The target is large ribosomal subunit protein eL18 from Nitrososphaerota.

Target sequence: MGKKAIIKMKNQLVLKLVGELKKSSKKNKAPIWAKLAELAVKPSSVKRVVNITRISRLTKENDVIIVPGKVLGTGILLHKITLCSFSISNSAAKKILGAGGKILSFKEMVEKFPTGKDVVIIG

Starting nanobody binder, numbered sequentially along its chain: EVQLVESGGGVVQPGGSLRLSCAASGFILRDRIMYWYRQAAGIERELIASIQMDGGTEYADSVKGRFTISRDNSENTMYLQMNSLRAEDTGLYYCVKDKDNYLGSDDEPNVWGQGTLVTVSS

Computed backbone of the complex, before any changes:
């Protein structure tokens, strides 16, 4: 009973995110947002899982990245980045913020980088 | 340490209004999916409202149009505005944190407040 209700509500949240991303893609003529909307509806079993070690190796100071999946806290990050993801563990969030970085919502990401020109997708 | 503290419950007449508060500590409330649950005596907990990082909200049909979830990110506090209260809204109301920020898992949310009691007397 409770598990069924929470799944239904979480599905509605995903649909709202998808709608906002598709709208932003059309408004800004930026296919990246439509691609992310497509990835958001994929089953969790096929979404990418990326840890801090991989993020640290693939990024440099001040990089702006999107992980279309889950970010986990294993690893060390010593430079600041701006990150947006579908999911992030509490430990990963602490490490990104502790290195001086930022975690943005998709709304904030679209507002700051409407065309996605300087945004790198990892995963 | 992660804590959630509800307040604002009380006794109210049918048709009345209450505003519940949930003060969060140990995490940034905006970065998580947050929920309100309620529990009447003898019944399983009911998920009634959610809010995600972008501010997107969803409601159970039983409260839609009457209840509004919101938050104040500068105060790290979530709210539930309850209008047009009915006797069946009586119960213990819980503020609840998911462990994920957007898409979460099917698992139960991982941190619960102690609850605040709402009594709607007819």
């Amino acid at each position: 009973m409770g598990k069924k209700a929470i799944i239904k509500m979480k599905n509605q949240l995903v649909l709202k995110l998808v709608g906002e991303l598709k709208k932003s893609s059309k408004k800004n003529k930026a296919p990246i947002w439509a691609k992310l909307a497509e990835l958001a509806v994929k089953p969790s079993s096929v979404k990418r899982v990326v840890n801090i070690t991989r993020i640290s190796r693939l990024t440099k100071e001040n990089d702006v990245i999107i992980v279309p999946g889950k970010v986990l806290g294993t690893g060390i990050l010593l430079h600041k980045i701006t990150l947006c993801s579908f999911s992030i563990s509490n430990s990963a969030a602490k490490k990104i913020l502790g290195a001086g970085g930022k975690i943005l919502s998709f709304k904030e990401m679209v507002e700051k980088f409407p065309t996605g020109k300087d945004v790198v997708i990892i995963g | 340490e992660v804590q959630l503290v509800e307040s604002g419950g009380g006794v109210v007449q049918p048709g009345g209004s209450l505003r519940l508060s949930c003060a969060a500590s140990g995490f940034i409330l905006r970065d998580r999916i947050m929920y309100w649950y309620r529990q009447a005596a003898g019944i399983e907990r009911e998920l009634i409202a959610s809010i995600q990082m972008d501010g997107g909200t969803e409601y159970a049909d039983s409260v839609k149009g009457r209840f509004t979830i919101s938050r104040d990110n500068s105060e790290n506090t979530m709210y539930l505005q309850m209008n047009s209260l009915r006797a069946e809204d009586t119960g213990l109301y819980y503020c609840v944190k998911d462990k994920d920020n957007y898409l979460g898992s099917d698992d139960e949310p991982n941190v619960w407040g102690q609850g605040t009691l709402v009594t709607v007397s007819s």

All structures and binding outcomes here are computed predictions, not measurements.

Step 1. Would threonine in place of Gln52 in CDR2, with glutamate in place of Pro109 in CDR3, make the starting binder better?

Result: Probably, yes, and this variant becomes the running best. Thr52 rests against target Leu13, as the glutamine does. Glu109 gives up the proline's contact with target Ile6, but binder Tyr37 now meets that residue, and binder Asp54 settles against target Lys107. Neither substitution can be credited alone.

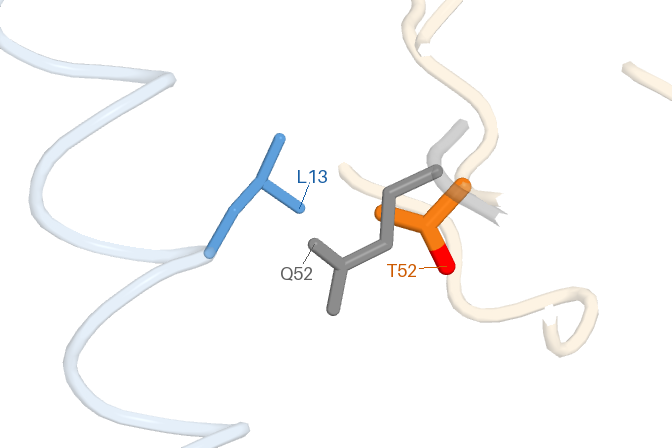
Threonine in place of Gln52 beside target Leu13, with the old side chain gray, the new one orange and the target's residues blue. Each close-up shows one of several predicted models, with close polar atoms joined by dashes; the text goes by what most predictions agree on, which may be fewer bonds.

Step 2. Does glutamate in place of Asp98, with proline in place of Glu108, both in the binder's CDR3, favour binding or disfavour it?

Result: It is predicted to disfavour binding strongly, so neither is kept. Binder Asp98 forms a salt bridge with target Lys10, while binder Glu108 has no stable target partner. The variant cannot be placed reliably on the target. A longer acid might misalign the bridge, or proline might distort the loop.

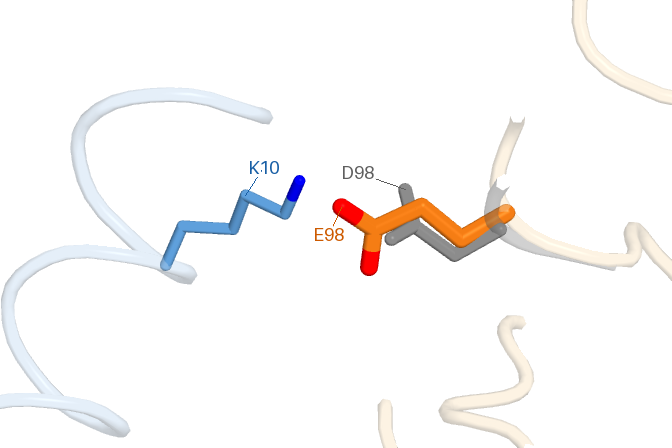
Glutamate in place of Asp98 near target Lys10, with the variant overlaid on the earlier pose.

Step 3. If the binder carried glycine in place of Arg30 in CDR1 and aspartate in place of Glu108 in CDR3, would its binding get stronger?

Result: No, it is predicted to weaken instead, and the running best stands. Binder Arg30 hydrogen-bonds to the backbone of target Ile103 and forms a salt bridge with the target's own Glu108. Glycine has no side chain for either job. That may explain the loss, though the variant's pose is uncertain and the aspartate could contribute.

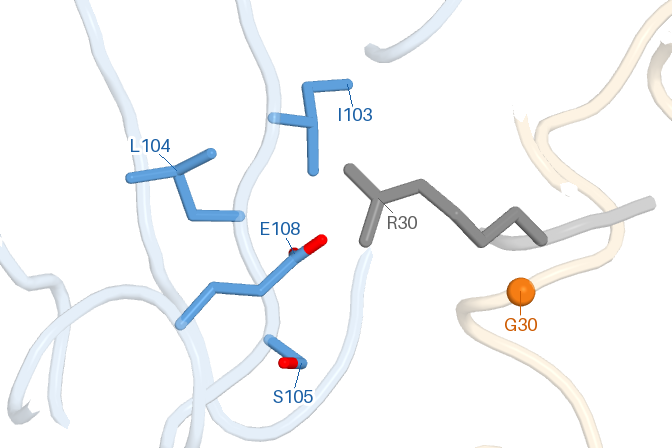
Glycine in place of Arg30, with target Ile103, Leu104, Ser105 and Glu108.

Step 4. Suppose aspartate were present in place of Gly56 in CDR2. Would this nanobody become a poorer binder?

Result: No, a better one by prediction, and Asp56 is carried forward. The glycine makes no lasting target contact, whereas the aspartate lies against target Lys16. An acid beside a positively charged lysine plausibly helps, even though binder Tyr37 loses its contact with target Ile6.

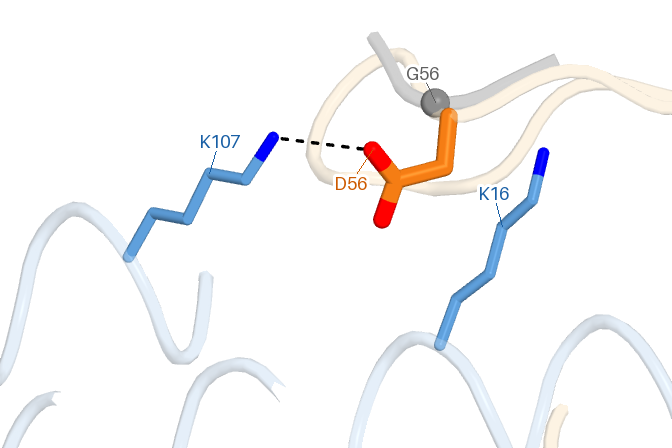
Aspartate in place of Gly56, with target Lys16 and Lys107.

Step 5. Would tyrosine in place of Asp54 in CDR2 make the binder better?

Result: Probably not; it looks worse, so Asp54 stays. The aspartate hydrogen-bonds to target Ser105 and the backbone of target Lys107. Tyrosine instead leans on target Leu13 and Lys16, and the binder shifts, losing the backbone hydrogen bond from its Thr57 to target Lys16. The bulky ring seems a poor substitute for a compact hydrogen-bond acceptor.

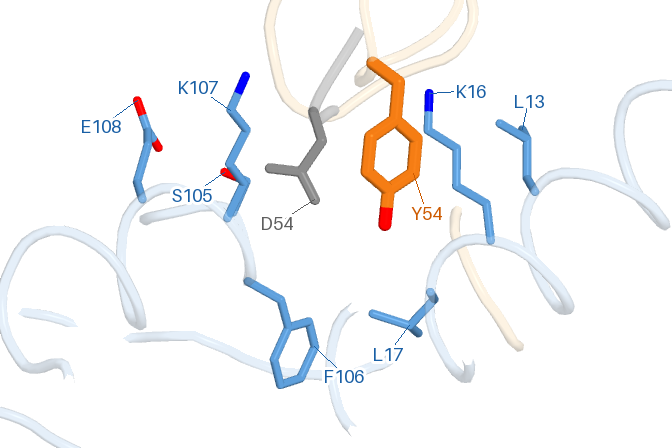
Tyrosine in place of Asp54, with target residues including Leu13, Lys16, Ser105 and Lys107.

Step 6. Does tyrosine in place of Arg32 in CDR1, with aspartate in place of Asn110 in CDR3, favour binding or disfavour it?

Result: Neither, the prediction suggests, and the pair is not adopted. Arg32 hydrogen-bonds to target Asn90 and the backbone of target Ile88. Tyrosine bonds to the backbones of target Ile88 and Ser89 and rests against Ile88, perhaps an even trade. Binder position 110 only grazes the target, at Ile6 before and Lys10 after.

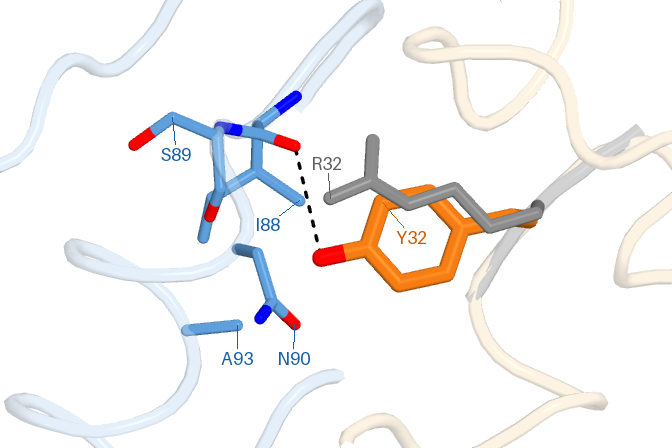
Tyrosine in place of Arg32, with target Ile88, Ser89, Asn90 and Ala93.

Step 7. If the binder carried isoleucine in place of Gly26 in CDR1, would its binding get stronger?

Result: No, it is expected to weaken, and Gly26 remains. Glycine brushes target Asn90 and Lys94, and isoleucine brushes only Asn90. The binder also shifts, and its Asp54 loses the hydrogen bonds to target Ser105 and Lys107. A branched residue may restrict a loop shape that glycine allows, with effects elsewhere in the interface.

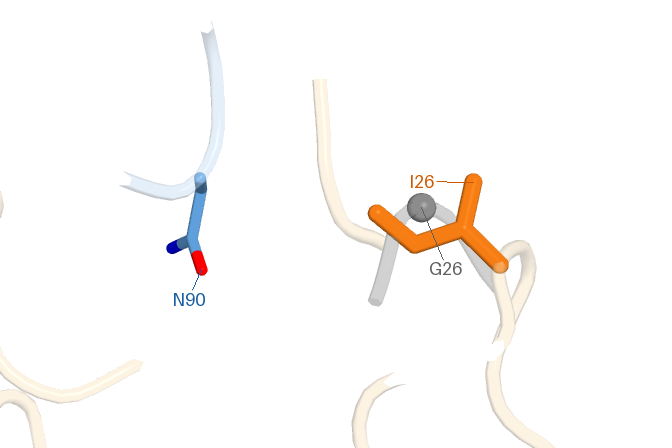
Isoleucine in place of Gly26 near target Asn90, with the old binder overlaid on the new pose.

Step 8. Suppose asparagine were present in place of both Thr52 in CDR2 and Asp100 in CDR3. Would the nanobody become a poorer binder?

Result: No, it is modelled as a better one, and both substitutions join the running best. Asn52 keeps the contact with target Leu13. Asn100 lacks the aspartate's salt bridge to target Lys70, but sits against target Ser87 and hydrogen-bonds to it. Elsewhere, binder Asn101 gains a hydrogen bond to the backbone of target Ser85, and binder Asp107 a salt bridge with target Lys10. This step cannot show which substitution helps.

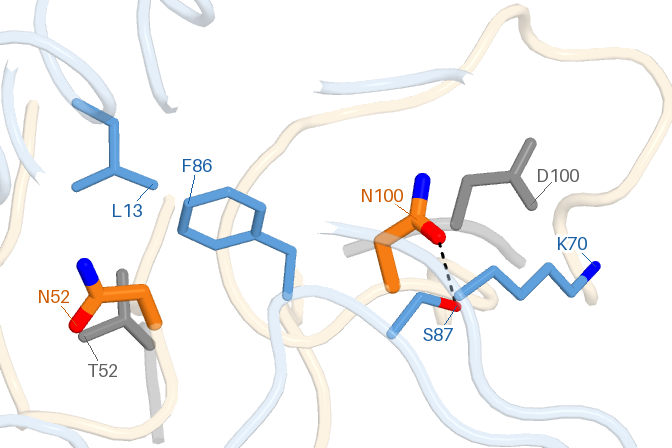
Asparagine in place of both Thr52 and Asp100, with target Leu13, Lys70, Phe86 and Ser87.

Step 9. Would threonine in place of Asp56 in CDR2, with tyrosine in place of Asn101 in CDR3, make the binder better?

Result: Probably not; it looks far worse, and both are dropped. Asp56 lies against target Lys16, while Asn101 bonds to the backbone of target Ser85 and pairs backbone to backbone with target Phe86. No dependable pose emerges for the variant. A large ring might disturb that close pairing, and losing the charge beside Lys16 might also hurt.

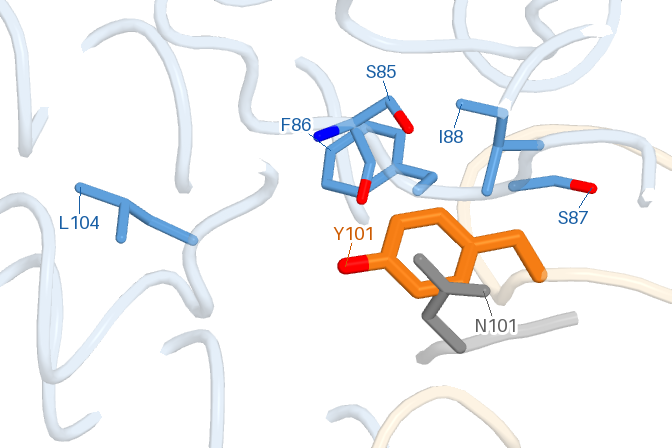
Tyrosine in place of Asn101, overlaid on the earlier pose, with target Ser85, Phe86, Ser87, Ile88 and Leu104.

Step 10. Does asparagine in place of Arg30 in CDR1, with glutamine in place of Lys99 in CDR3, favour binding or disfavour it?

Result: It disfavours binding in the prediction, leaving the running best unchanged. Gln99 removes a positive charge close to target Lys70, which should be welcome, but only skims the target. The shorter, neutral Asn30 loses the salt bridge to target Glu108, and the binder shifts. As in step 3, losing Arg30 is a likely but unproven cause.

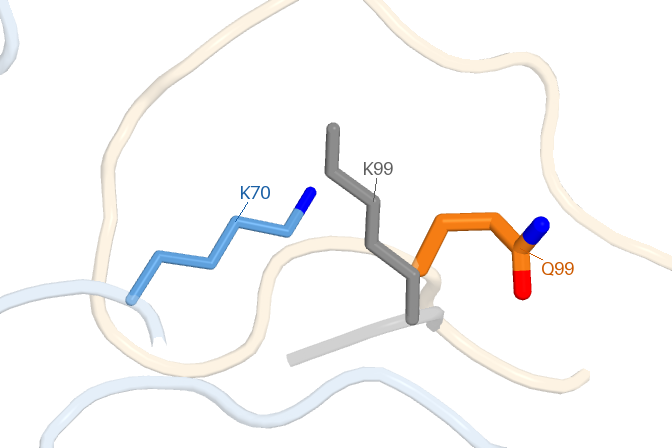
Glutamine in place of Lys99 near target Lys70.

Step 11. If the binder carried glycine in place of Tyr35 in CDR1 and alanine in place of Asp56 in CDR2, would its binding get stronger?

Result: No, predicted binding weakens sharply, and neither is retained. Tyr35 rests against target Lys10, and Asp56 against target Lys16. Trimming both side chains presumably removes support along this target helix, but the variant's placement is too uncertain to show its contacts.

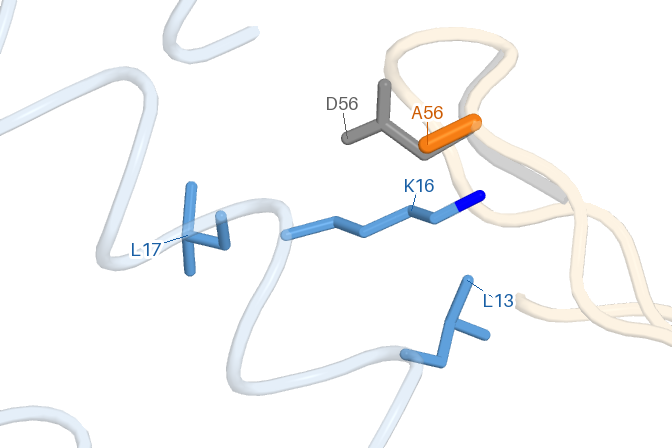
Alanine in place of Asp56, overlaid on the earlier pose, with target Leu13, Lys16 and Leu17.

Step 12. Suppose tyrosine were present in place of Ile51 in CDR2. Would the nanobody become a poorer binder?

Result: Yes, a poorer one by prediction, so Ile51 stays. Either side chain makes only glancing contact with target Leu13, and the contacts do not explain the loss.

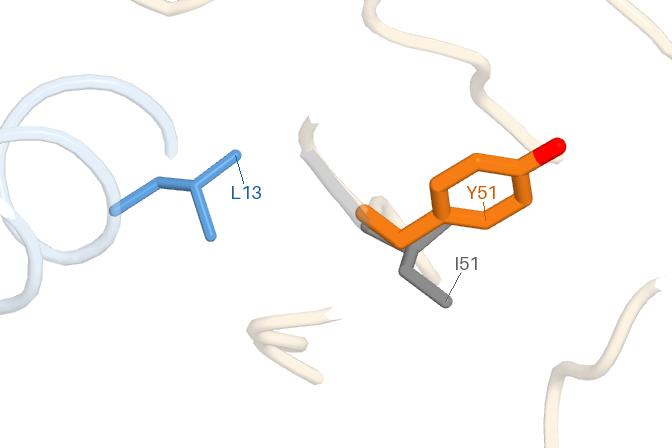
Tyrosine in place of Ile51 near target Leu13.

Step 13. Would arginine in place of Asp54 in CDR2 make the binder better?

Result: Probably not; it looks much worse and is set aside. In the running best, Asp54 hydrogen-bonds to target Ser105 and the backbones of target Phe106 and Lys107. The arginine variant has no trustworthy pose. Like tyrosine, arginine is probably too large to reproduce those bonds, and it would also bring positive charge near target Lys107.

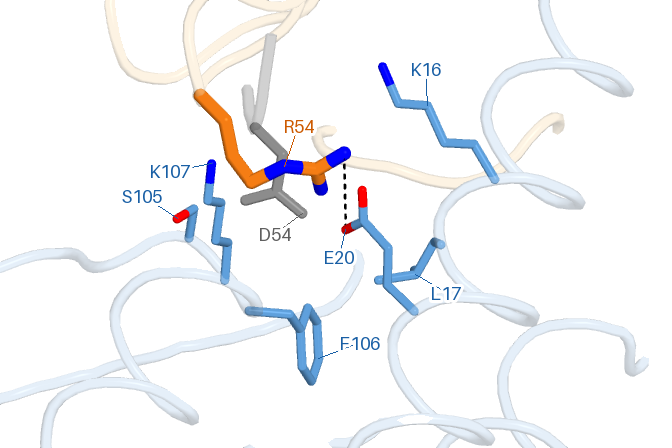
Arginine in place of Asp54, with target residues including Lys16, Ser105, Phe106 and Lys107.

Step 14. Does tyrosine in place of Asp54, with histidine in place of Glu58, both in CDR2, favour binding or disfavour it?

Result: It is computed to disfavour binding heavily, and the running best holds. Besides removing the hydrogen-bonding Asp54, the variant loses a glutamate that lies along target Met9, Gln12, Leu13 and Lys16 and forms a salt bridge with that lysine. Its own contacts cannot be modelled reliably. Tyr54 alone costs less in step 5, hinting that His58 adds harm, although the surrounding sequence differs.

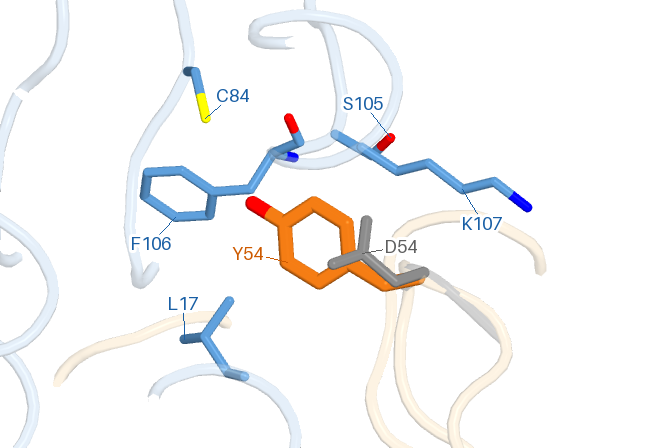
Tyrosine in place of Asp54, overlaid on the earlier pose, with target Leu17, Cys84, Ser105, Phe106 and Lys107.

Step 15. If the binder carried serine in place of Lys99 and glutamate in place of Asn110, both in CDR3, would its binding get stronger?

Result: Yes, it is predicted to strengthen, and both are carried forward. Ser99 only brushes target Ile88, but removes the like charge beside target Lys70. Glu110 turns a faint contact with target Lys10 into a salt bridge, while binder Asp107 loses its own bridge there. Both substitutions appear to suit a lysine-rich surface, though their shares are unknown.

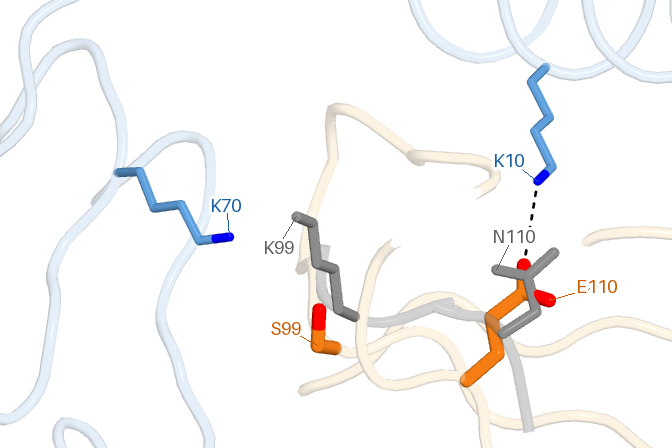
Serine in place of Lys99 and glutamate in place of Asn110, with target Lys10 and Lys70.

Step 16. Suppose aspartate were present in place of Asn100 in CDR3. Would the nanobody become a poorer binder?

Result: No, a better one is predicted, and this return to the starting residue is kept. Both side chains touch and hydrogen-bond to target Ser87, so the benefit may come from negative charge near target Lys70. Elsewhere, binder Asp107 regains its salt bridge to target Lys10, while binder Ser105 loses a backbone hydrogen bond to it. The result hints that Asn52 drives the gain in step 8, although CDR3 has since changed.

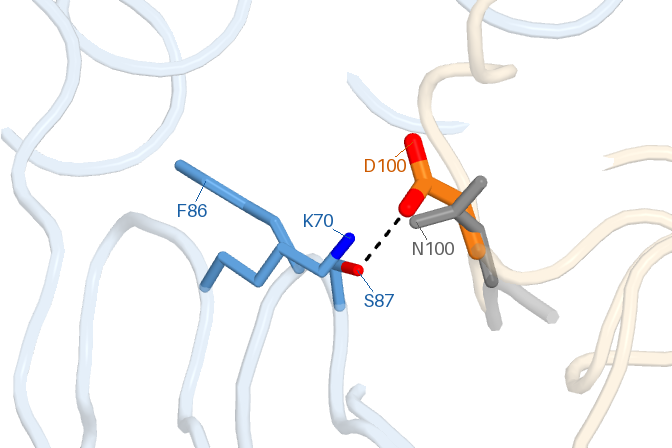
Aspartate in place of Asn100, with target Lys70, Phe86 and Ser87.

The best design overall differs from the start by Asn52, Asp56, Ser99, Glu109 and Glu110. It is predicted to bind far better, with a confidently modelled interface.

Its sequence: EVQLVESGGGVVQPGGSLRLSCAASGFILRDRIMYWYRQAAGIERELIASINMDGDTEYADSVKGRFTISRDNSENTMYLQMNSLRAEDTGLYYCVKDSDNYLGSDDEEEVWGQGTLVTVSS

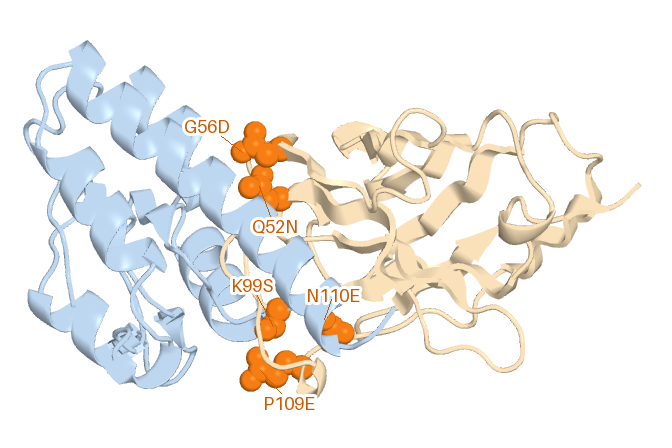
The whole final complex, with the target pale blue, the binder pale orange and side chains that differ from the start as orange spheres.

Against this target, the predictions favour acidic side chains facing its lysines: binder Asp56 and Glu58 at target Lys16, binder Asp107 and Glu110 at target Lys10, and binder Glu109 at target Lys70. They also favour compact hydrogen-bonding residues, with binder Asp54 at the target's Ser105 to Lys107 stretch and binder Asp100 and Asn101 along target Phe86 and Ser87. Positive charge fits where it has a partner, as binder Arg30 does in target Glu108. At binder position 32, arginine or tyrosine can bond to the target backbone.

Larger side chains supply the modelled packing. Binder Tyr35, Tyr37 and Leu47 cover the target helix around Ile6 and Lys10, with the smaller Asn52 at target Leu13. Binder Met53 lies along target Ile103 to Ser105, and binder Tyr102 and Leu103 meet target Leu17, Phe106, Val14 and Phe86, though most of these packing positions are never varied.

The predictions argue against bulky replacements at binder positions 26, 51 and 54. Less certainly, because the evidence comes from paired substitutions, they favour keeping binder Arg30, Tyr35, Glu58, Asp98 and Asn101, and avoiding positive charge at binder position 99 and proline at 108.